A protein surface that mixes greasy side chains with lysines and arginines poses an awkward chemical problem: a binder has to cover the hydrocarbon without stranding the charges away from water. The site here, made of helices, strands and loops, belongs to a bacterial thiamine pyrophosphate enzyme TPP-binding domain-containing protein, and the binder is an 81-residue helical minibinder. Every structure and binding effect below is computed, and none has been measured.

Target sequence: MFTYQGDGDLACIGTAETLHALNRGENITIIFINNAIYGMTGGQMAPTTLIGQKTATCPYGRDPKLHGFPLNISDLAARLEGTCYVTRQSVETVASIRKAKAAIKKAFQASMDKKGSSLIEIVSTCNSGWKLSPVDANKWMEENMFKKYVPGDLKNTIDE

Starting binder: HHSLRLRMLDVIDTMFDILEDRREDDEDDETFKERRRRRIQRLARLWRELRRSGGDADYEAMRALIKVFFGEDVLEEVESS

Predicted complex (target, then binder):
Amino acid sequence: MFTYQGDGDLACIGTAETLHALNRGENITIIFINNAIYGMTGGQMAPTTLIGQKTATCPYGRDPKLHGFPLNISDLAARLEGTCYVTRQSVETVASIRKAKAAIKKAFQASMDKKGSSLIEIVSTCNSGWKLSPVDANKWMEENMFKKYVPGDLKNTIDE
Amino acid sequence: HHSLRLRMLDVIDTMFDILEDRREDDEDDETFKERRRRRIQRLARLWRELRRSGGDADYEAMRALIKVFFGEDVLEEVESS
């Protein structure tokens, strides 16, 4: 799932305009929510939907030959010379929530300091759509999404 | 622009305070629900201030974050207060 870009440093990944803004080093912060749809109760396929993951629009699961491979958007953003901070965080524990909060604050501060563009990916469960207990949804995310979308900093040049 | 970004940070801080706050095993449900309700009321107040000072794109971005993290019901509550 993608979130979108705003003049207040929030943006959507998935447009050429957004990629150009990141690479120009504009003082923006993009928060990208990656909550690939859980197949049992399914929303629509997202660019980040995993191989074999079932969705409402893809009932037999993502097949690379038909739908392409899952897109690792943060890896791409980290390779853009204009980005100063690219990080992948999650929100399944108190500790991970604190890290995600700190990452967003750091990116906003970098924007206010005119240090360049930032992208923060948050790997998350779907609060309204999965019809799983919070514990089961978090377990599925840890066992499946974190294998492809590994939490951690991918690029940090803010402190240089 | 700095004033707007600080207001956005206040909204984000409050959102994450809500996400961070967990019901303890031995905690009374009513106590937890009241604490969560007060924080949602604070979020609604900060949201109103952001709406008055923010551009349409910034408003829609923050609205999307509230919806993703808390769902439509909380978003509706925040917007209606």
């Amino acid at each position: 799932m993608f979130t979108y870009q705003g003049d207040g440093d929030l943006a959507c990944i998935g447009t050429a305009e957004t990629l150009h803004a990141l690479n120009r080093g504009e003082n923006i912060t993009i928060i990208f929510i990656n909550n690939a749809i859980y197949g049992m109760t399914g929303g629509q396929m997202a660019p980040t939907t995993l191989i074999g993951q079932k969705t409402a629009t893809c009932p037999y699961g993502r097949d690379p030959k038909l739908h392409g491979f899952p897109l690792n958007i943060s890896d791409l953003a980290a390779r853009l010379e204009g980005t100063c901070y690219v990080t992948r965080q999650s929100v399944e524990t108190v500790a991970s929530i604190r890290k995600a909060k700190a990452a967003i604050k750091k990116a906003f501060q970098a924007s206010m300091d005119k240090k360049g563009s930032s992208l923060i990916e948050i790997v998350s469960t779907c609060n309204s759509g999965w019809k799983l207990s919070p514990v089961d949804a978090n377990k599925w995310m840890e066992e499946n999404m974190f294998k492809k979308y590994v939490p951690g900093d991918l690029k940090n040049t803010i402190d240089e | 622009h700095h004033s707007l970004r600080l207001r956005m940070l206040d909204v984000i801080d409050t959102m994450f305070d809500i996400l961070e706050d967990r019901r303890e095993d031995d905690e009374d449900d009513e106590t937890f629900k009241e604490r969560r309700r007060r924080r949602i009321q604070r979020l609604a107040r900060l949201w109103r201030e952001l709406r008055r000072s923010g551009g349409d794109a910034d408003y829609e971005a923050m609205r999307a974050l509230i919806k993703v993290f808390f769902g439509e019901d909380v978003l509706e509550e925040v917007e209606s207060s």

In the starting model, the binder's first helix lies along the target helix carrying I97, K101, I104, K105 and F108. Its third helix reaches target strand residues I31 and I33 and nearby loops. Each variant is built on and compared with the best design so far, which I call the reference. Substitutions always refer to the binder.

The binder with E20Q is predicted to underperform the reference. E20, on the first helix, rests against target V94 and R98 and forms a salt bridge with R98. Glutamine has nearly the same shape but no charge, and the variant cannot be placed reliably on the target. The likely cost is the lost ion pair, so E20 stays.

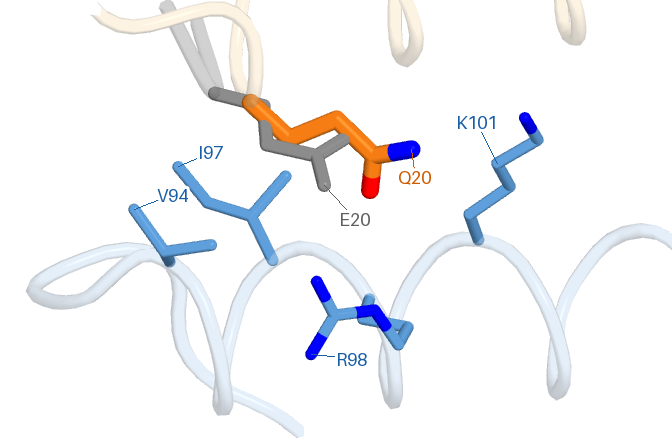
E20Q near target V94, I97, R98 and K101, with the old side chain in gray, the new one in orange and target residues in blue. Each close-up shows one of several predicted models, with close polar atoms joined by dashes; the text goes by what most predictions agree on, which may be fewer bonds.

For H2R/R22Q, the computed verdict is beneficial. Both positions are in binder loops. H2 only grazes target M112, and R2 makes no lasting contact. R22 skims target E92, T93, V94 and I97, whereas Q22 settles against V94. A shorter, neutral side chain may sit more comfortably by this positively charged helix, though the two substitutions cannot be credited separately. Both enter the reference.

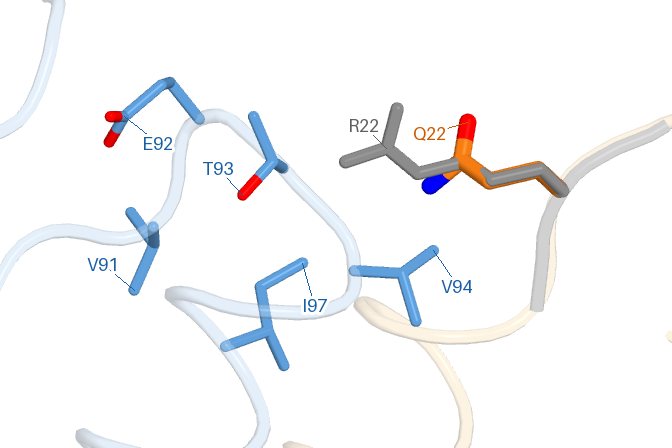
R22Q beside target V91, E92, T93, V94 and I97.

With L19V/E20D, the modelled grip on the target loosens. In the reference, first-helix L19 leans on target I97 while E20 pairs with R98; the variant has no dependable docked position. Both side chains become shorter by a carbon, so aspartate may keep the charge but lack the reach, and valine also suits a helix less well than leucine. Either could be responsible, and neither is kept.

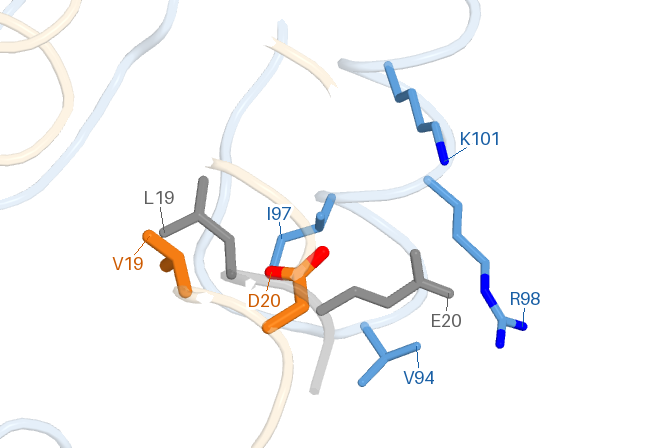
L19V/E20D laid onto the earlier design's pose, with target V94, I97, R98 and K101.

What R5E/E20K does to predicted binding is reduce it. R5, early in the first helix, hydrogen-bonds to target S111 and the backbone of N27, and lies against S111 and M112. Glutamate cannot donate those hydrogen bonds, and lysine at position 20 would face target R98 with a like charge. Both charge reversals are plausible culprits, and the model finds no convincing arrangement for the complex. The reference stands.

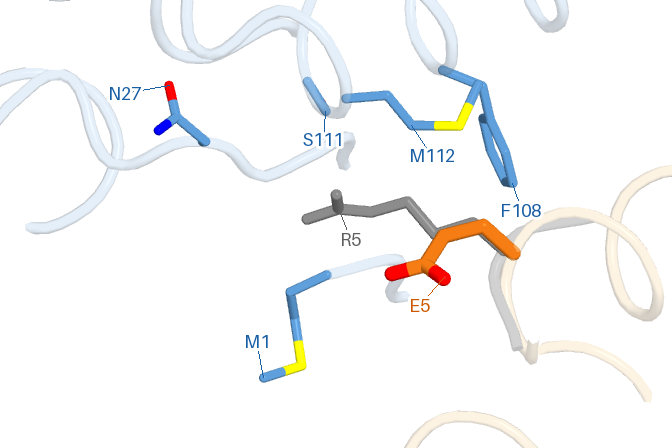
R5E with target M1, N27, F108, S111 and M112.

The expected outcome of M8L/M62V is a complex of about the same stability. On the first helix, leucine preserves the contacts M8 makes with target F2 and F108. On the third, valine only brushes target F2, where M62 makes fuller contact. These hydrophobic swaps seem tolerated together, but they offer no gain and are not carried forward.

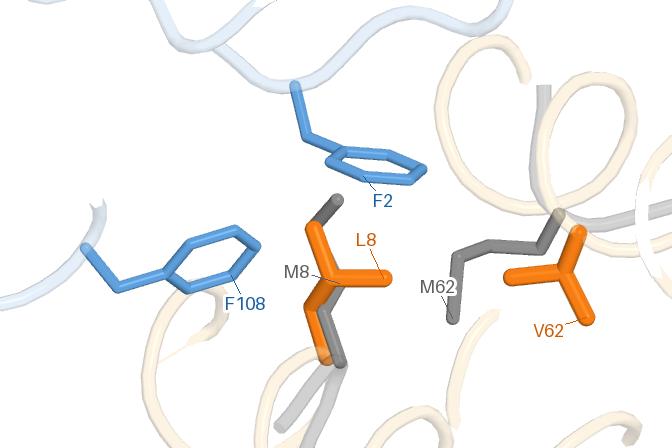
M8L/M62V next to target F2 and F108.

When introduced into this binder, F16L impairs predicted binding. F16 projects from the first helix onto target A100, K101 and I104, where a small alanine leaves room for a ring between longer side chains. With leucine, the binder's placement becomes uncertain. Since leucine is also hydrophobic, I infer that size or flatness matters here, and F16 is retained.

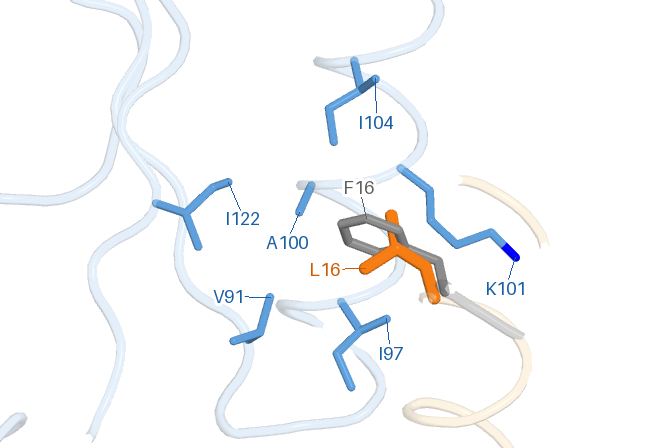
F16L among target V91, I97, A100, K101, I104 and I122.

The F16I binder is expected to underperform the reference by a wide margin. Again the ring that covers target A100, K101 and I104 is gone, and no trustworthy docking emerges. Isoleucine is as small as leucine and also branches right next to the backbone, which may further hinder its fit in a helix. It is discarded.

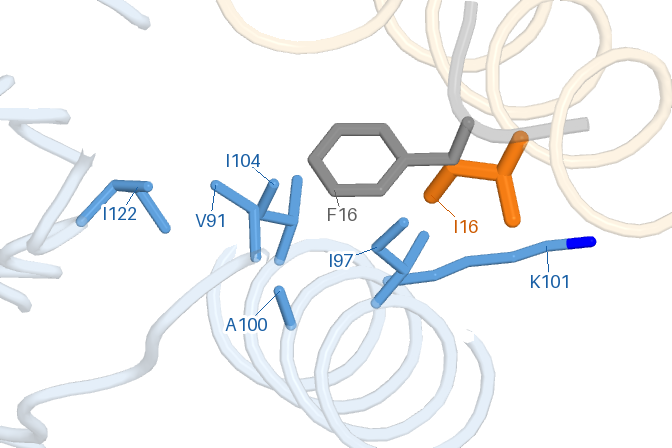
F16I with target V91, I97, A100, K101, I104 and I122.

The prediction for L9N/L65I comes back strongly detrimental. First-helix L9 lies against target K105 and F108, and third-helix L65 against target F2, Y4, I31 and I33. The variant gives no reliable complex to inspect. Asparagine puts a short polar group on a greasy surface, while isoleucine changes the shape of a well-surrounded side chain. The blame cannot be divided, and both leucines stay.

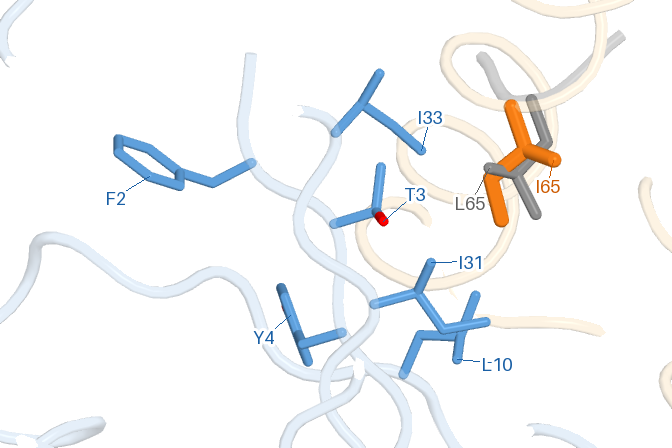
L65I with target F2, T3, Y4, L10, I31 and I33.

The computed grip of M8Q/K67R neither tightens nor loosens appreciably. Q8 keeps methionine's contact with target F108 but loses the one with F2. On the third helix, K67 grazes target N127, and R67 grazes M40 instead. Elsewhere, binder R2 gains contact with target M112, and binder E20 adds a salt bridge to K101. Position 8 appears able to accept a polar side chain, but the reference remains as it was.

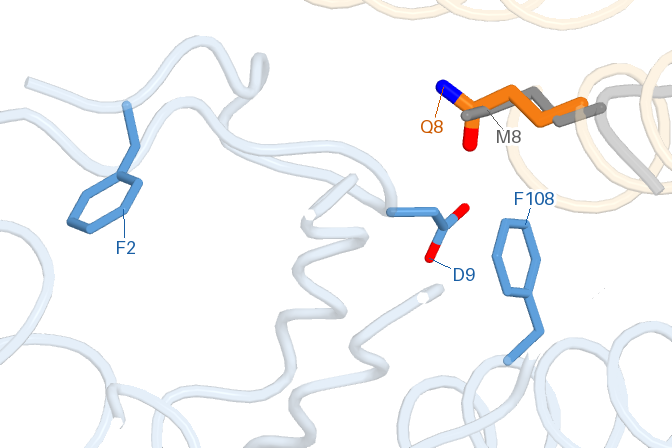
M8Q near target F2, D9 and F108.

Relative to the reference, F16L/A61S is predicted to reduce binding. L16 keeps target K101 but gives up A100 and I104. On the third helix, A61 meets target F2, T3 and Y4, while serine meets only Y4. Binder L19 also loses target I97, and binder L65 loses I31. E20 gains contacts with target V94 and I97 and a salt bridge to K101, apparently too little to compensate. F16L is unfavorable by itself, so serine's share is unclear; neither is adopted.

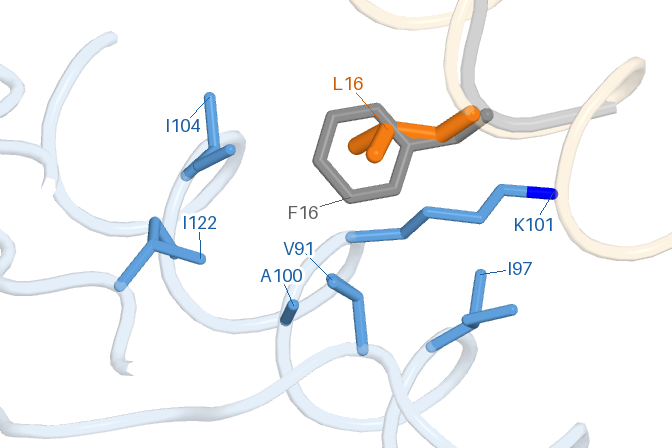
F16L with target V91, I97, A100, K101, I104 and I122.

In the model, D13L stabilizes the complex. D13, midway along the first helix, touches target K101 and forms a salt bridge with K105. Leucine gives up that bridge and lies against both lysines. A lysine has a long hydrocarbon stem, and covering it may be worth more than an exposed ion pair.

The binder also shifts: its I12 reaches target I31, and its E20 gains I97 and a salt bridge to K101. Meanwhile binder R5 loses target M112, and M8 loses F2 and F108. The benefit may therefore come partly from reseating. D13L joins the reference.

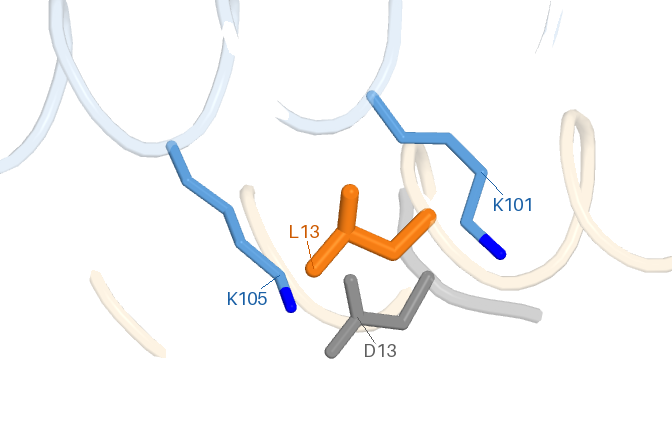
D13L alongside target K101 and K105.

Introducing L19Y severely impairs modelled binding. In the current reference, L19 has only glancing contact with target I97, whereas tyrosine presses against both V91 and I97. The added contact does not explain the loss. The larger ring may crowd the site or bring its hydroxyl into nonpolar surroundings, but that is conjecture. L19 stays.

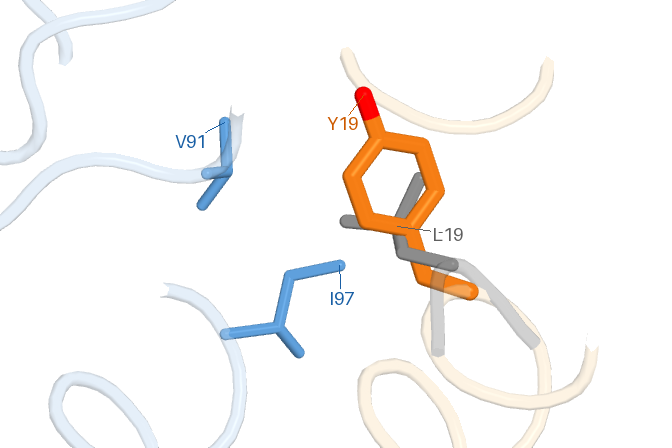
L19Y beside target V91 and I97.

The binder with F16Q/A61I is predicted to fall far short of the reference. F16 now sits in a pocket formed by target V91, I97, A100, K101 and I104, while A61 lightly touches target T3 and Y4. The variant's binding mode is unresolved. A polar amide seems a poor substitute for the ring, in keeping with the other replacements at 16, although added bulk at 61 could contribute. Both are dropped.

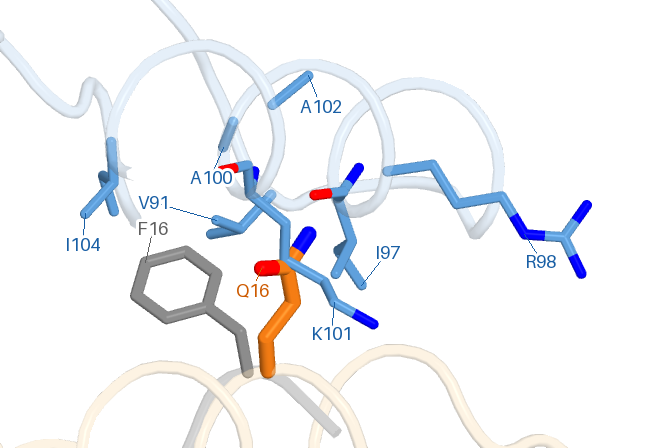
F16Q laid onto the earlier design's pose, with target V91, I97, A100, K101 and I104 among the residues drawn.

For M8N/A57E, the computed verdict is detrimental. In this reference, M8 reaches target Q5, D9 and L10, while asparagine makes only faint contact with F108. A57, in a binder loop, skims target Y4 and G6, and glutamate finds no stable partner. Asparagine may be too short or too unfavorable in a helix, but its effect is not isolated. Neither substitution is kept.

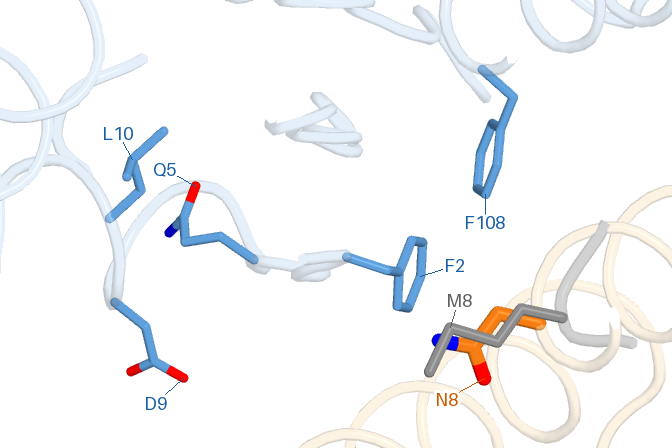
M8N with target F2, Q5, D9, L10 and F108.

With V68M/F69L, the predicted grip tightens. These third-helix neighbors trade roles as the binder shifts. V68 contacts target M40, whereas M68 reaches I33. L69 gives up the contact F69 makes with I33 but keeps the backbone hydrogen bond to target N127. Binder R5 also regains target M112. Flexible methionine beside a smaller neighbor may fit the strand surface better, and the two are carried forward as a pair.

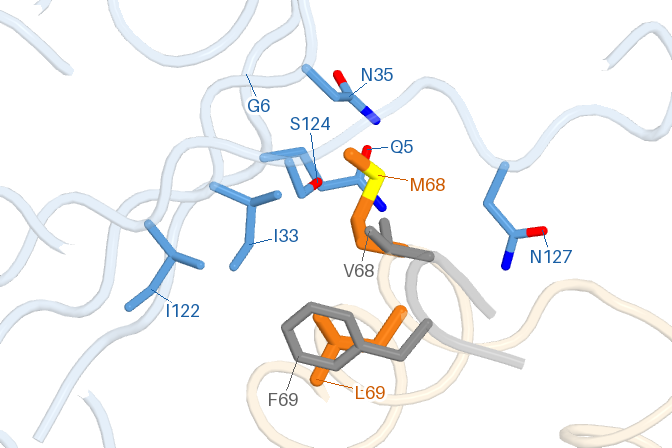
V68M/F69L near target I33, N35, I122, S124 and N127.

What M8Q alone does to expected binding is improve it. M8 now makes only marginal contact with target F108, and glutamine rests against the ring more fully. Its methylenes can plausibly touch the aromatic surface while its amide stays hydrated. The earlier M8Q/K67R variant shows no such gain, so the effect may depend on the shifted pose or on leaving K67 alone. Q8 enters the reference.

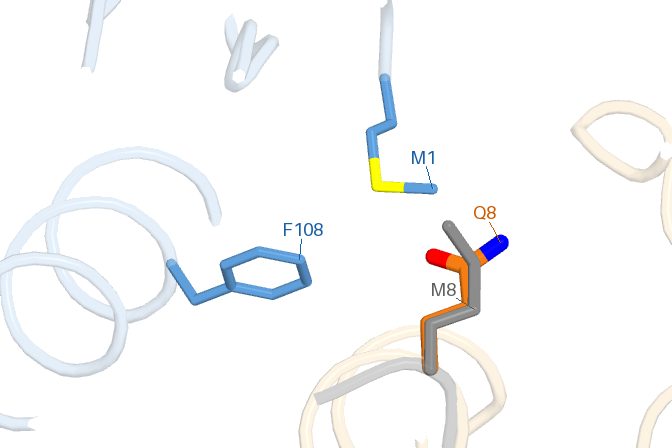
M8Q next to target M1 and F108.

The computed outcome of F16L on this reference is a greatly destabilized complex. F16 touches target V91, I97, A100, K101, I104 and I122, and leucine keeps only A100 and K101. The smaller side chain appears to leave much of the pocket unfilled, which the gains elsewhere do not make up for. F16 is retained.

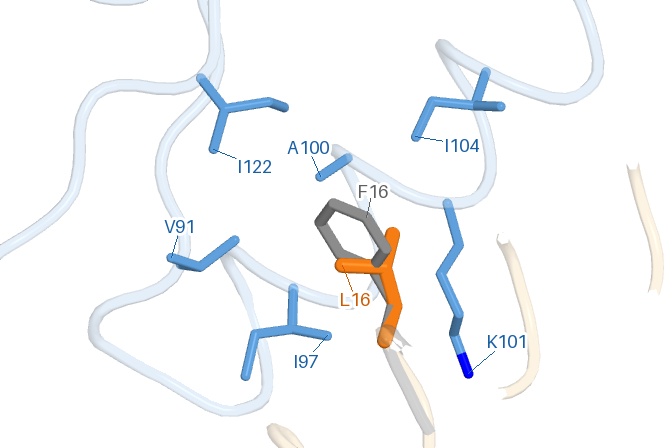
F16L within target V91, I97, A100, K101, I104 and I122.

The best design overall carries H2R/M8Q/D13L/R22Q/V68M/F69L. It is predicted to bind far better than the starting binder, and its interface is modelled with confidence.

Final binder: HRSLRLRQLDVILTMFDILEDQREDDEDDETFKERRRRRIQRLARLWRELRRSGGDADYEAMRALIKMLFGEDVLEEVESS

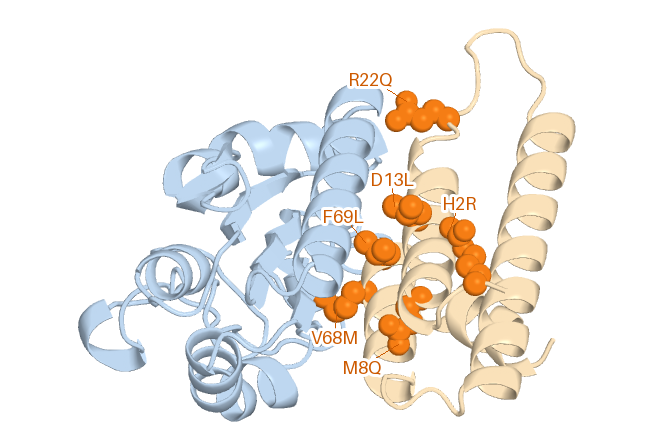
The whole final complex, with the target in pale blue, the binder in pale orange and side chains that differ from the start as orange spheres.

For this target, the predictions favor a hydrophobic stripe on the first helix, anchored by phenylalanine at binder position 16 in the pocket around target A100 and I104. Binder L9 and I12 continue the stripe over target I104 and F108, and leucine at 13 is preferred to aspartate against the stems of K101 and K105. On the third helix, L65 covers target I31 and I33, and M68, introduced together with L69, adds contact with I33.

Around that core, the models favor glutamate at binder position 20 to pair with target R98 and K101, and glutamine at 8 beside F108. The best design also keeps D17 paired with target K101 and R5 hydrogen-bonded to N27 and S111, and places Q22 against V94, though none of these is tested alone. The predictions argue against smaller or polar residues at 16, tyrosine at 19 and removing the negative charge at 20. Shortening 19 and 20, reversing the charge at 5, asparagine at 8 or 9 and isoleucine at 65 also call for caution, on the weaker evidence of paired substitutions.